Researcher: The target is a plasmid stabilization system protein from Cyanophyceae: MGTYSFSDAALADLETISVSLSEINPDLAIRFFEKVRDKCRQFAQFPNMGKNYSHIKTNLRGLIVENHIIFYFPRPDGIDIVRIINGYRDLESLNI

The starting binder is a nanobody: EVQLVESGGGLVQAGGSLGLSCSASGLTLGGFFSGWYRQAPGKQREFVARIYRLGGIIYADTVKGRFTISRDNAKNTVYLQMNSLKPEDTAVYYCSSLDYGLQEYWGQGTLVTVSS

Folding the sequences together gives this model.
Amino acid sequence: MGTYSFSDAALADLETISVSLSEINPDLAIRFFEKVRDKCRQFAQFPNMGKNYSHIKTNLRGLIVENHIIFYFPRPDGIDIVRIINGYRDLESLNI
Amino acid sequence: EVQLVESGGGLVQAGGSLGLSCSASGLTLGGFFSGWYRQAPGKQREFVARIYRLGGIIYADTVKGRFTISRDNAKNTVYLQMNSLKPEDTAVYYCSSLDYGLQEYWGQGTLVTVSS
């Protein structure tokens, strides 16, 4: 079974998203995390399944949960999540 | 094996104070977040407070100004200080935590009874 990890930057992104969602309804934040976890488990089994974002950074891939892109690097045995970004932002200006 | 254990529950008079603690084994409570929920008899479980890895804190509106969540990373323990308690605060209080993989864990609960 594939594995996944979150970088410190990705965890900071998740905290920001969770605080924003929890201001609306704390249950929204929990439901978002469940979707993120389920997708990360899925993509850890098939690391090359995500969209290619190599134009931003070599070997970078992404998967979508709701309005957010989860950026990751594939490994032979899973994925390493590096950022979780609102999909409406200018992605080429991001520091990944 | 992951275990979350709440302690500090009991009977307290309205207007009083009570401190709850949640200790963990098999996981680090400072993972992604830790928090408290409560459930009164016959009611849905409701959010009380949450503390995040980076120090963000969220309270339910019903407890703001009366409850304080904190943590001690050296002791792997999360605390809920409850002041100005009301009979409506009577519930079983549950500790919860998300680890770095976003896996959710729950304790068994500790009963808080606030008498009028």
């Amino acid at each position: 079974m594939g594995t996944y990890s979150f970088s410190d930057a990705a965890l900071a992104d998740l905290e920001t998203i969770s605080v924003s969602l929890s201001e609306i309804n704390p249950d929204l934040a929990i439901r978002f995390f469940e979707k993120v976890r389920d997708k990360c488990r899925q993509f850890a089994q098939f690391p090359n399944m995500g969209k290619n974002y190599s134009h931003i950074k070599t070997n970078l891939r992404g998967l979508i949960v709701e309005n957010h892109i989860i950026f990751y690097f594939p490994r032979p045995d899973g994925i390493d999540i590096v950022r979780i970004i609102n999909g409406y932002r200018d992605l080429e200006s991001l520091n990944i | 094996e992951v275990q979350l254990v709440e302690s500090g529950g009991g009977l307290v008079q309205a207007g009083g104070s009570l401190g709850l603690s949640c200790s963990a084994s098999g996981l680090t409570l400072g993972g992604f977040f830790s928090g408290w929920y409560r459930q009164a008899p016959g009611k849905q479980r409701e959010f009380v407070a949450r503390i995040y890895r980076l120090g963000g804190i969220i309270y339910a509106d019903t407890v703001k100004g009366r409850f304080t969540i904190s943590r001690d990373n050296a002791k792997n323990t999360v605390y809920l200080q409850m002041n100005s308690l009301k009979p409506e605060d009577t519930a079983v209080y549950y500790c919860s935590s998300l680890d770095y993989g976003l896996q959710e864990y729950w304790g068994q609960g500790t009963l808080v009874t606030v008498s009028s």

Numbering each chain sequentially, rather than by an antibody scheme, how does this design sit?

Modeller: Every structure and outcome here is a computed prediction, not a laboratory measurement. The binder lies against a mostly helical surface. In its CDR2 loop, Y52 rests on target E15, S18 and V19, while R53 forms a salt bridge with target D8. Binder F32 and F33 in CDR1, with L98 and L102 in CDR3, gather around the target's own F33.

Researcher: Is L54M an improvement over the starting design?

Modeller: No, it is predicted to be on par, so leucine stays. Either residue at this CDR2 position lies against target A12 and E15 and hydrogen bonds to E15 through its backbone. Methionine seems to do the same job.

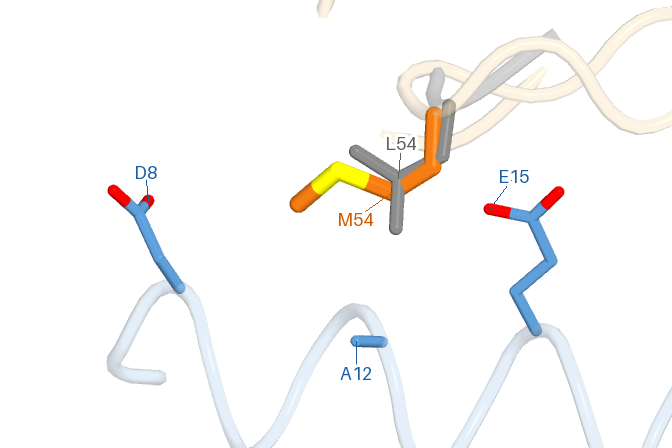
L54M beside target D8, A12 and E15, with the old side chain gray, the new one orange and target residues blue. Each close-up shows one of several predicted models, with close polar atoms joined by dashes; the text goes by what most predictions agree on, which may be fewer bonds.

Researcher: Does F32R+G56N give better affinity?

Modeller: No, predicted affinity is about equal, and neither replacement is kept. Binder F32 touches target L14, E15 and F33, whereas arginine finds no steady partner. In CDR2, N56 keeps glycine's backbone bond to target E15, adds another hydrogen bond to it, and rests against E15 and V19. The pose shifts, and gains may offset losses.

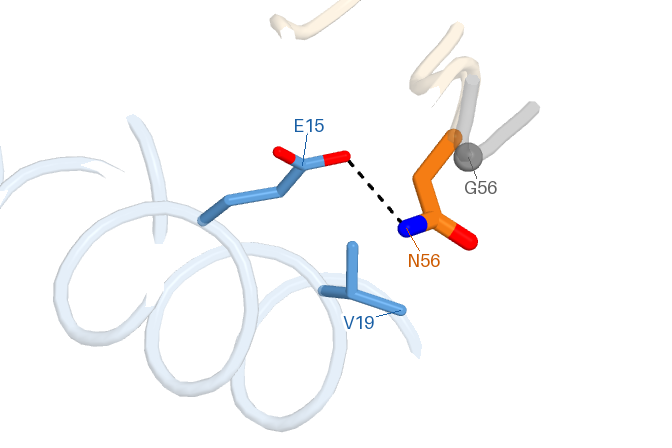
G56N with target E15 and V19.

Researcher: What would you expect from R53I+G56F?

Modeller: Expect weaker binding, likely. Binder I53 only grazes target E15, giving up arginine's salt bridge to D8 and its contact with L11. Binder F56 reaches target V19 but loses the backbone bond to E15. The added hydrophobic contact apparently cannot repay the lost polar ones, though the cost cannot be assigned to either replacement alone.

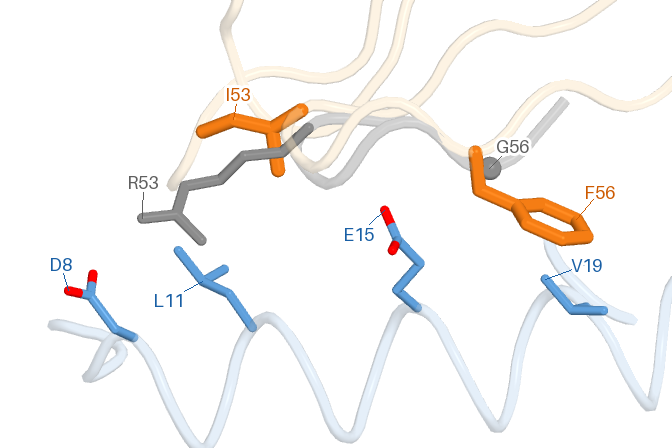
R53I+G56F with target D8, L11, E15 and V19.

Researcher: Could F32M+R50K boost binding?

Modeller: No, it is predicted to reduce binding. Binder M32 keeps target L14 and gains L11, but lets go of E15 and F33. In CDR2, K50 loses arginine's hydrogen bond to target S22 and merely brushes I30. A new salt bridge between binder E104 and target R37 seems not to compensate, and the starting design stands.

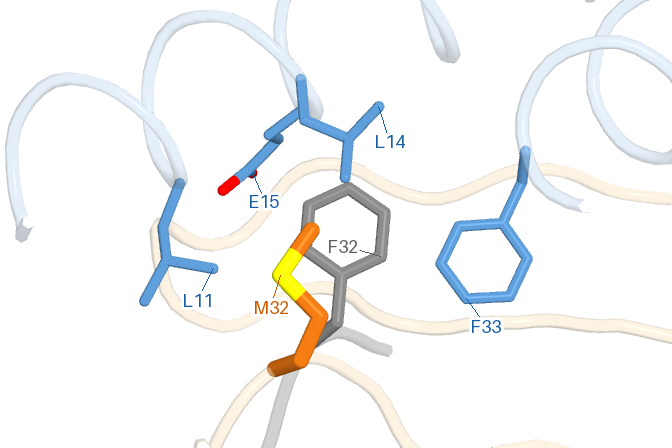
F32M with target L11, L14, E15 and F33.

Researcher: Is Y52F+R53H an improvement?

Modeller: Yes, a predicted improvement, and it becomes the best design so far. Binder F52 keeps the ring against target E15, S18 and V19, without tyrosine's hydrogen bond to S18. Binder H53 leaves target D8 and L11 and scarcely reaches E15. Those local losses do not explain a gain. However, the pose shifts: binder G55 gains a backbone bond to target E15, framework F47 moves from target P26 to I30, and binder D61 meets P26. The new seating may be what helps, but this pair alone cannot say which replacement is responsible.

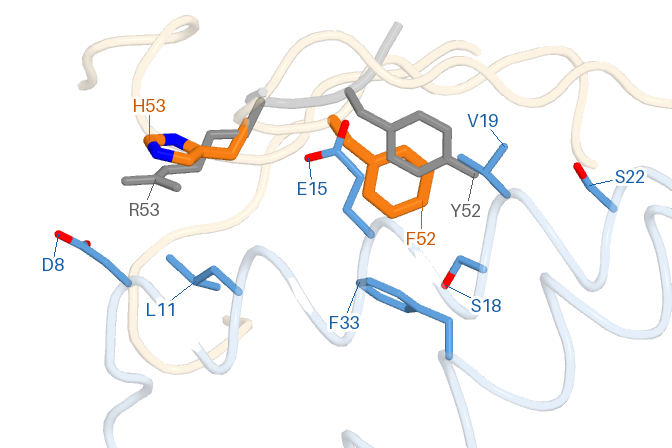
Y52F+R53H with target D8, L11, E15, S18, V19, S22 and F33.

Researcher: Does adding Y100S give better affinity than the best design so far has?

Modeller: Yes, better predicted affinity, so it is carried forward. In the current pose, this CDR3 tyrosine only skims target Y4, S5 and F6. Serine makes a backbone-to-backbone hydrogen bond with F6, which lies in a strand. A small side chain plausibly lets the main chains approach each other.

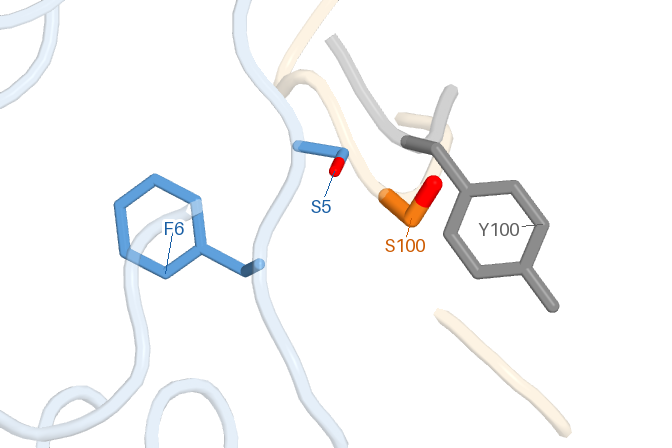
Y100S with target S5 and F6.

Researcher: What should happen with S100Y+G101V?

Modeller: Expect weaker binding, so the pair is dropped. The returning tyrosine leans on target S5 but loses the backbone bond to F6. Binder V101 keeps glycine's backbone bond to target Y4 and adds packing there. Since serine alone already outperforms tyrosine, the reversal probably contributes, while valine's own effect is unclear.

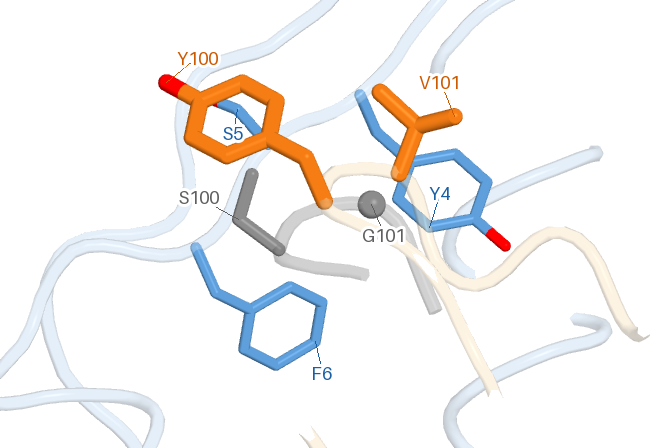
S100Y+G101V with target Y4, S5 and F6.

Researcher: Could R50K alone strengthen binding?

Modeller: No, modelled binding falls, and arginine stays. Binder R50 now lies against target F33, whereas lysine hardly reaches I30, and binder F52 also loses touch with target V19. Arginine's flat guanidinium group may suit the aromatic ring better. Keeping the positive charge is evidently not enough.

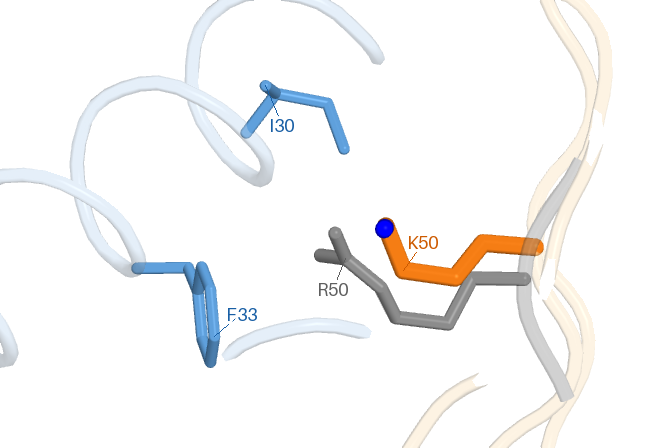
R50K with target I30 and F33.

Researcher: Does F52H+L102I improve on the best design so far?

Modeller: No, it is predicted to be a large step backward. Binder H52 hydrogen bonds to target S18 but loses V19. In CDR3, I102 keeps target F6, F33 and R37 while trading Y4 for V36. The pose shifts, and binder F33 leaves target L11 and L14. A smaller, more polar ring and a differently branched side chain could each disturb the hydrophobic fit, and their effects cannot be separated here.

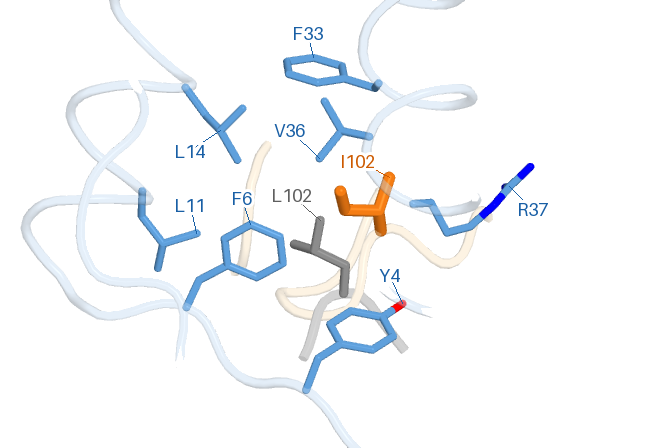
L102I with target Y4, F6, L11, L14, F33, V36 and R37.

Researcher: What would you expect if G55P were applied?

Modeller: Expect much weaker binding. Binder G55 hydrogen bonds to target E15 through its backbone, while proline makes no lasting contact. Proline has no amide hydrogen to donate and restricts backbone shape, so it probably both removes the bond and distorts this part of CDR2. Glycine stays.

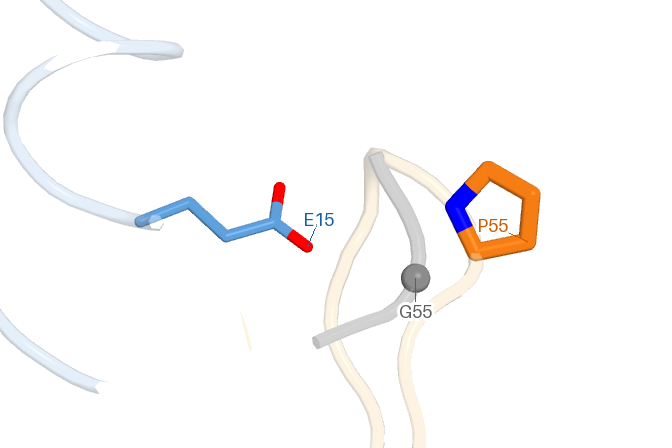
G55P with target E15.

Researcher: Could E104D boost binding?

Modeller: No, predicted binding stays level, and glutamate is retained. The shorter aspartate in CDR3 loses packing against target R37 but preserves the salt bridge, suggesting that charge matters more than length here.

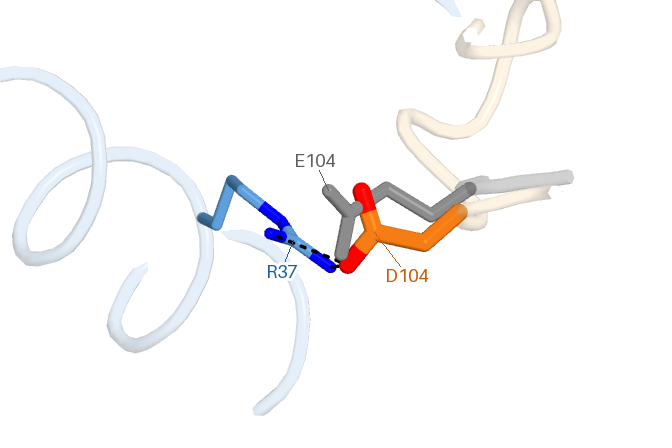
E104D with target R37.

Researcher: Is F52R an improvement?

Modeller: No, the prediction is a large setback. Phenylalanine covers target E15, S18 and V19, whereas arginine only grazes E15, and the binder adopts a different pose. Although E15 offers an opposite charge, this stretch of helix seems to prefer a flat, nonpolar ring.

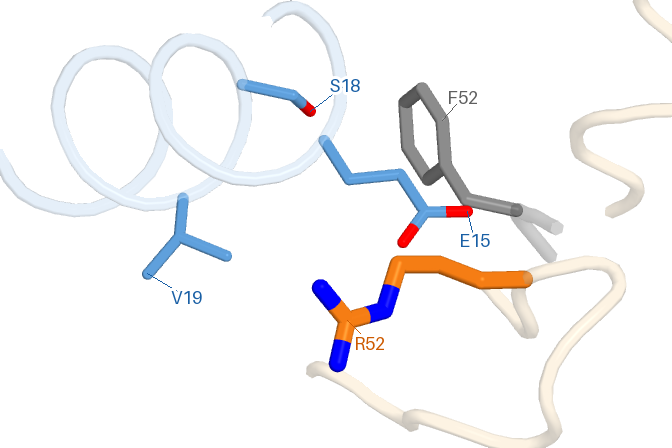
F52R with target E15, S18 and V19.

Researcher: Does Y59F give better affinity?

Modeller: No, computed affinity is about equal, so tyrosine stays. Either ring at this CDR2 position has only glancing contact with target P26, which may be why the hydroxyl matters little. Binder H53 gains contact with target L11, without evident benefit.

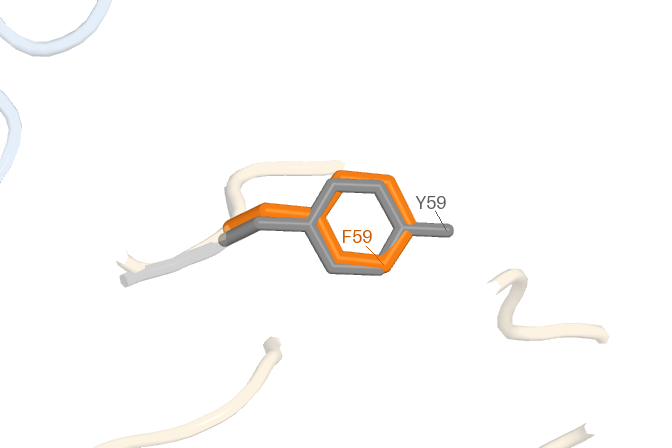
Y59F, with no target residue near enough to be drawn.

Researcher: What do you expect from I58Y+S100D?

Modeller: Expect weaker binding, and neither is kept. In CDR2, I58 rests on target S18 and S22, while tyrosine instead reaches E15 and V19 and hydrogen bonds to E15. Binder D100 loses serine's backbone bond to target F6, and the pose shifts. Either the lost strand contact or the extra bulk against the helix could be responsible.

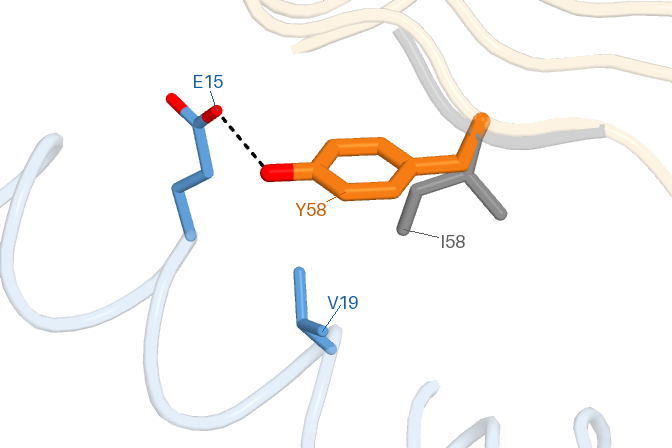
I58Y with target E15 and V19, the old binder laid onto the new pose.

Researcher: Could I58N+L98F strengthen binding?

Modeller: No, it is predicted to weaken binding. Binder N58 keeps target S22 and hydrogen bonds to E23, but loses S18. In CDR3, F98 keeps leucine's contact with target F33 and adds I30, while the pose shifts and binder F47 loses I30. The larger ring may displace an existing contact, though the polar residue at 58 could equally be at fault.

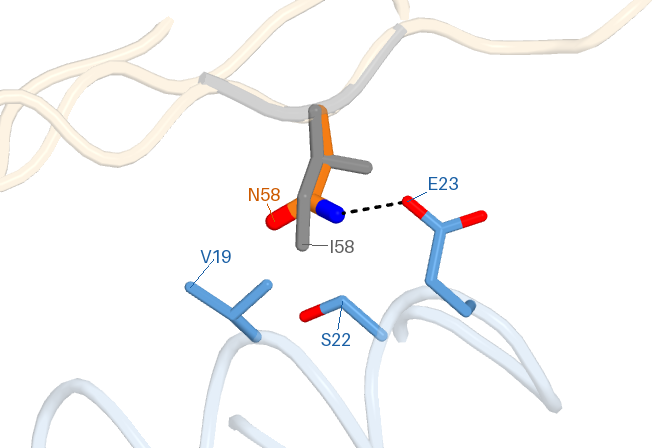
I58N with target V19, S22 and E23, the old binder laid onto the new pose.

Researcher: Is H53R an improvement over the best design so far?

Modeller: Yes, a predicted improvement, and it is kept. Where histidine just brushes target E15, arginine restores the salt bridge to D8 and the packing on L11, probably thanks to its reach and charge. Binder F32 also takes over target L11 and L14 from binder F33, and meets target F33 as binder R50 leaves it. This suggests that Y52F drives the earlier paired gain, despite R53H.

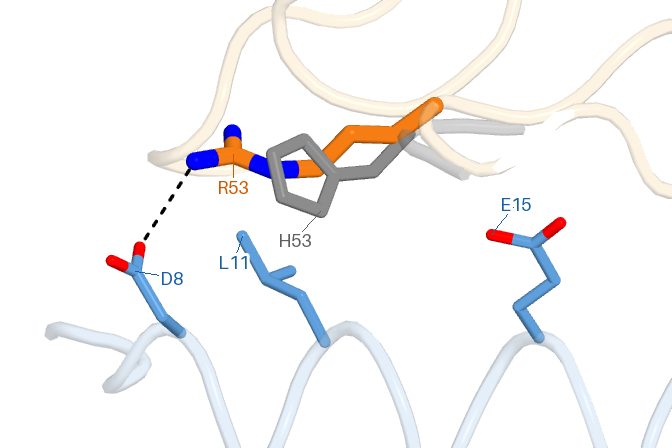
H53R with target D8, L11 and E15.

Researcher: Which design is best overall?

Modeller: The one carrying Y52F+Y100S, with its original R53 restored: EVQLVESGGGLVQAGGSLGLSCSASGLTLGGFFSGWYRQAPGKQREFVARIFRLGGIIYADTVKGRFTISRDNAKNTVYLQMNSLKPEDTAVYYCSSLDSGLQEYWGQGTLVTVSS

It is predicted to bind far better than the starting design, and its interface is modelled with confidence.

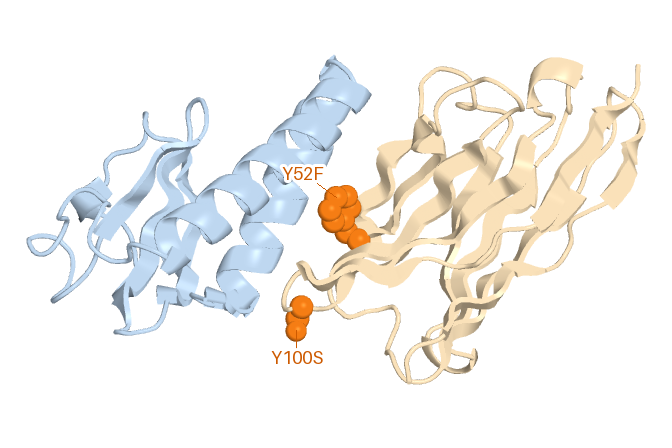
The whole final complex, target pale blue and binder pale orange, with the side chains changed by Y52F+Y100S as orange spheres.

Researcher: What does this target want from a binder?

Modeller: Along the helix, the predictions favor phenylalanine at binder 52 over target E15, S18 and V19, arginine at 53 for target D8 and L11, and a backbone from binder L54 through G56 that can hydrogen bond to E15. Hydrophobic binder F32, F33, L98 and L102 surround target F33, flanked by binder F47 on target I30 and binder I58 on target S18 and S22. Serine is favored at binder 100, beside the strand, although its bond to target F6 is not among the final design's steady contacts. Either acidic residue at binder 104 serves target R37.

The predictions argue most strongly against proline at binder 55 and arginine at 52, and also against lysine at 50, histidine at 53 and tyrosine at 100. Replacements at binder 58, 98 and 102 lose only in pairs, so caution there is more tentative. Overall, the predictions favor preserving how the loops sit, since a new side-chain hydrogen bond repeatedly fails to bring a gain.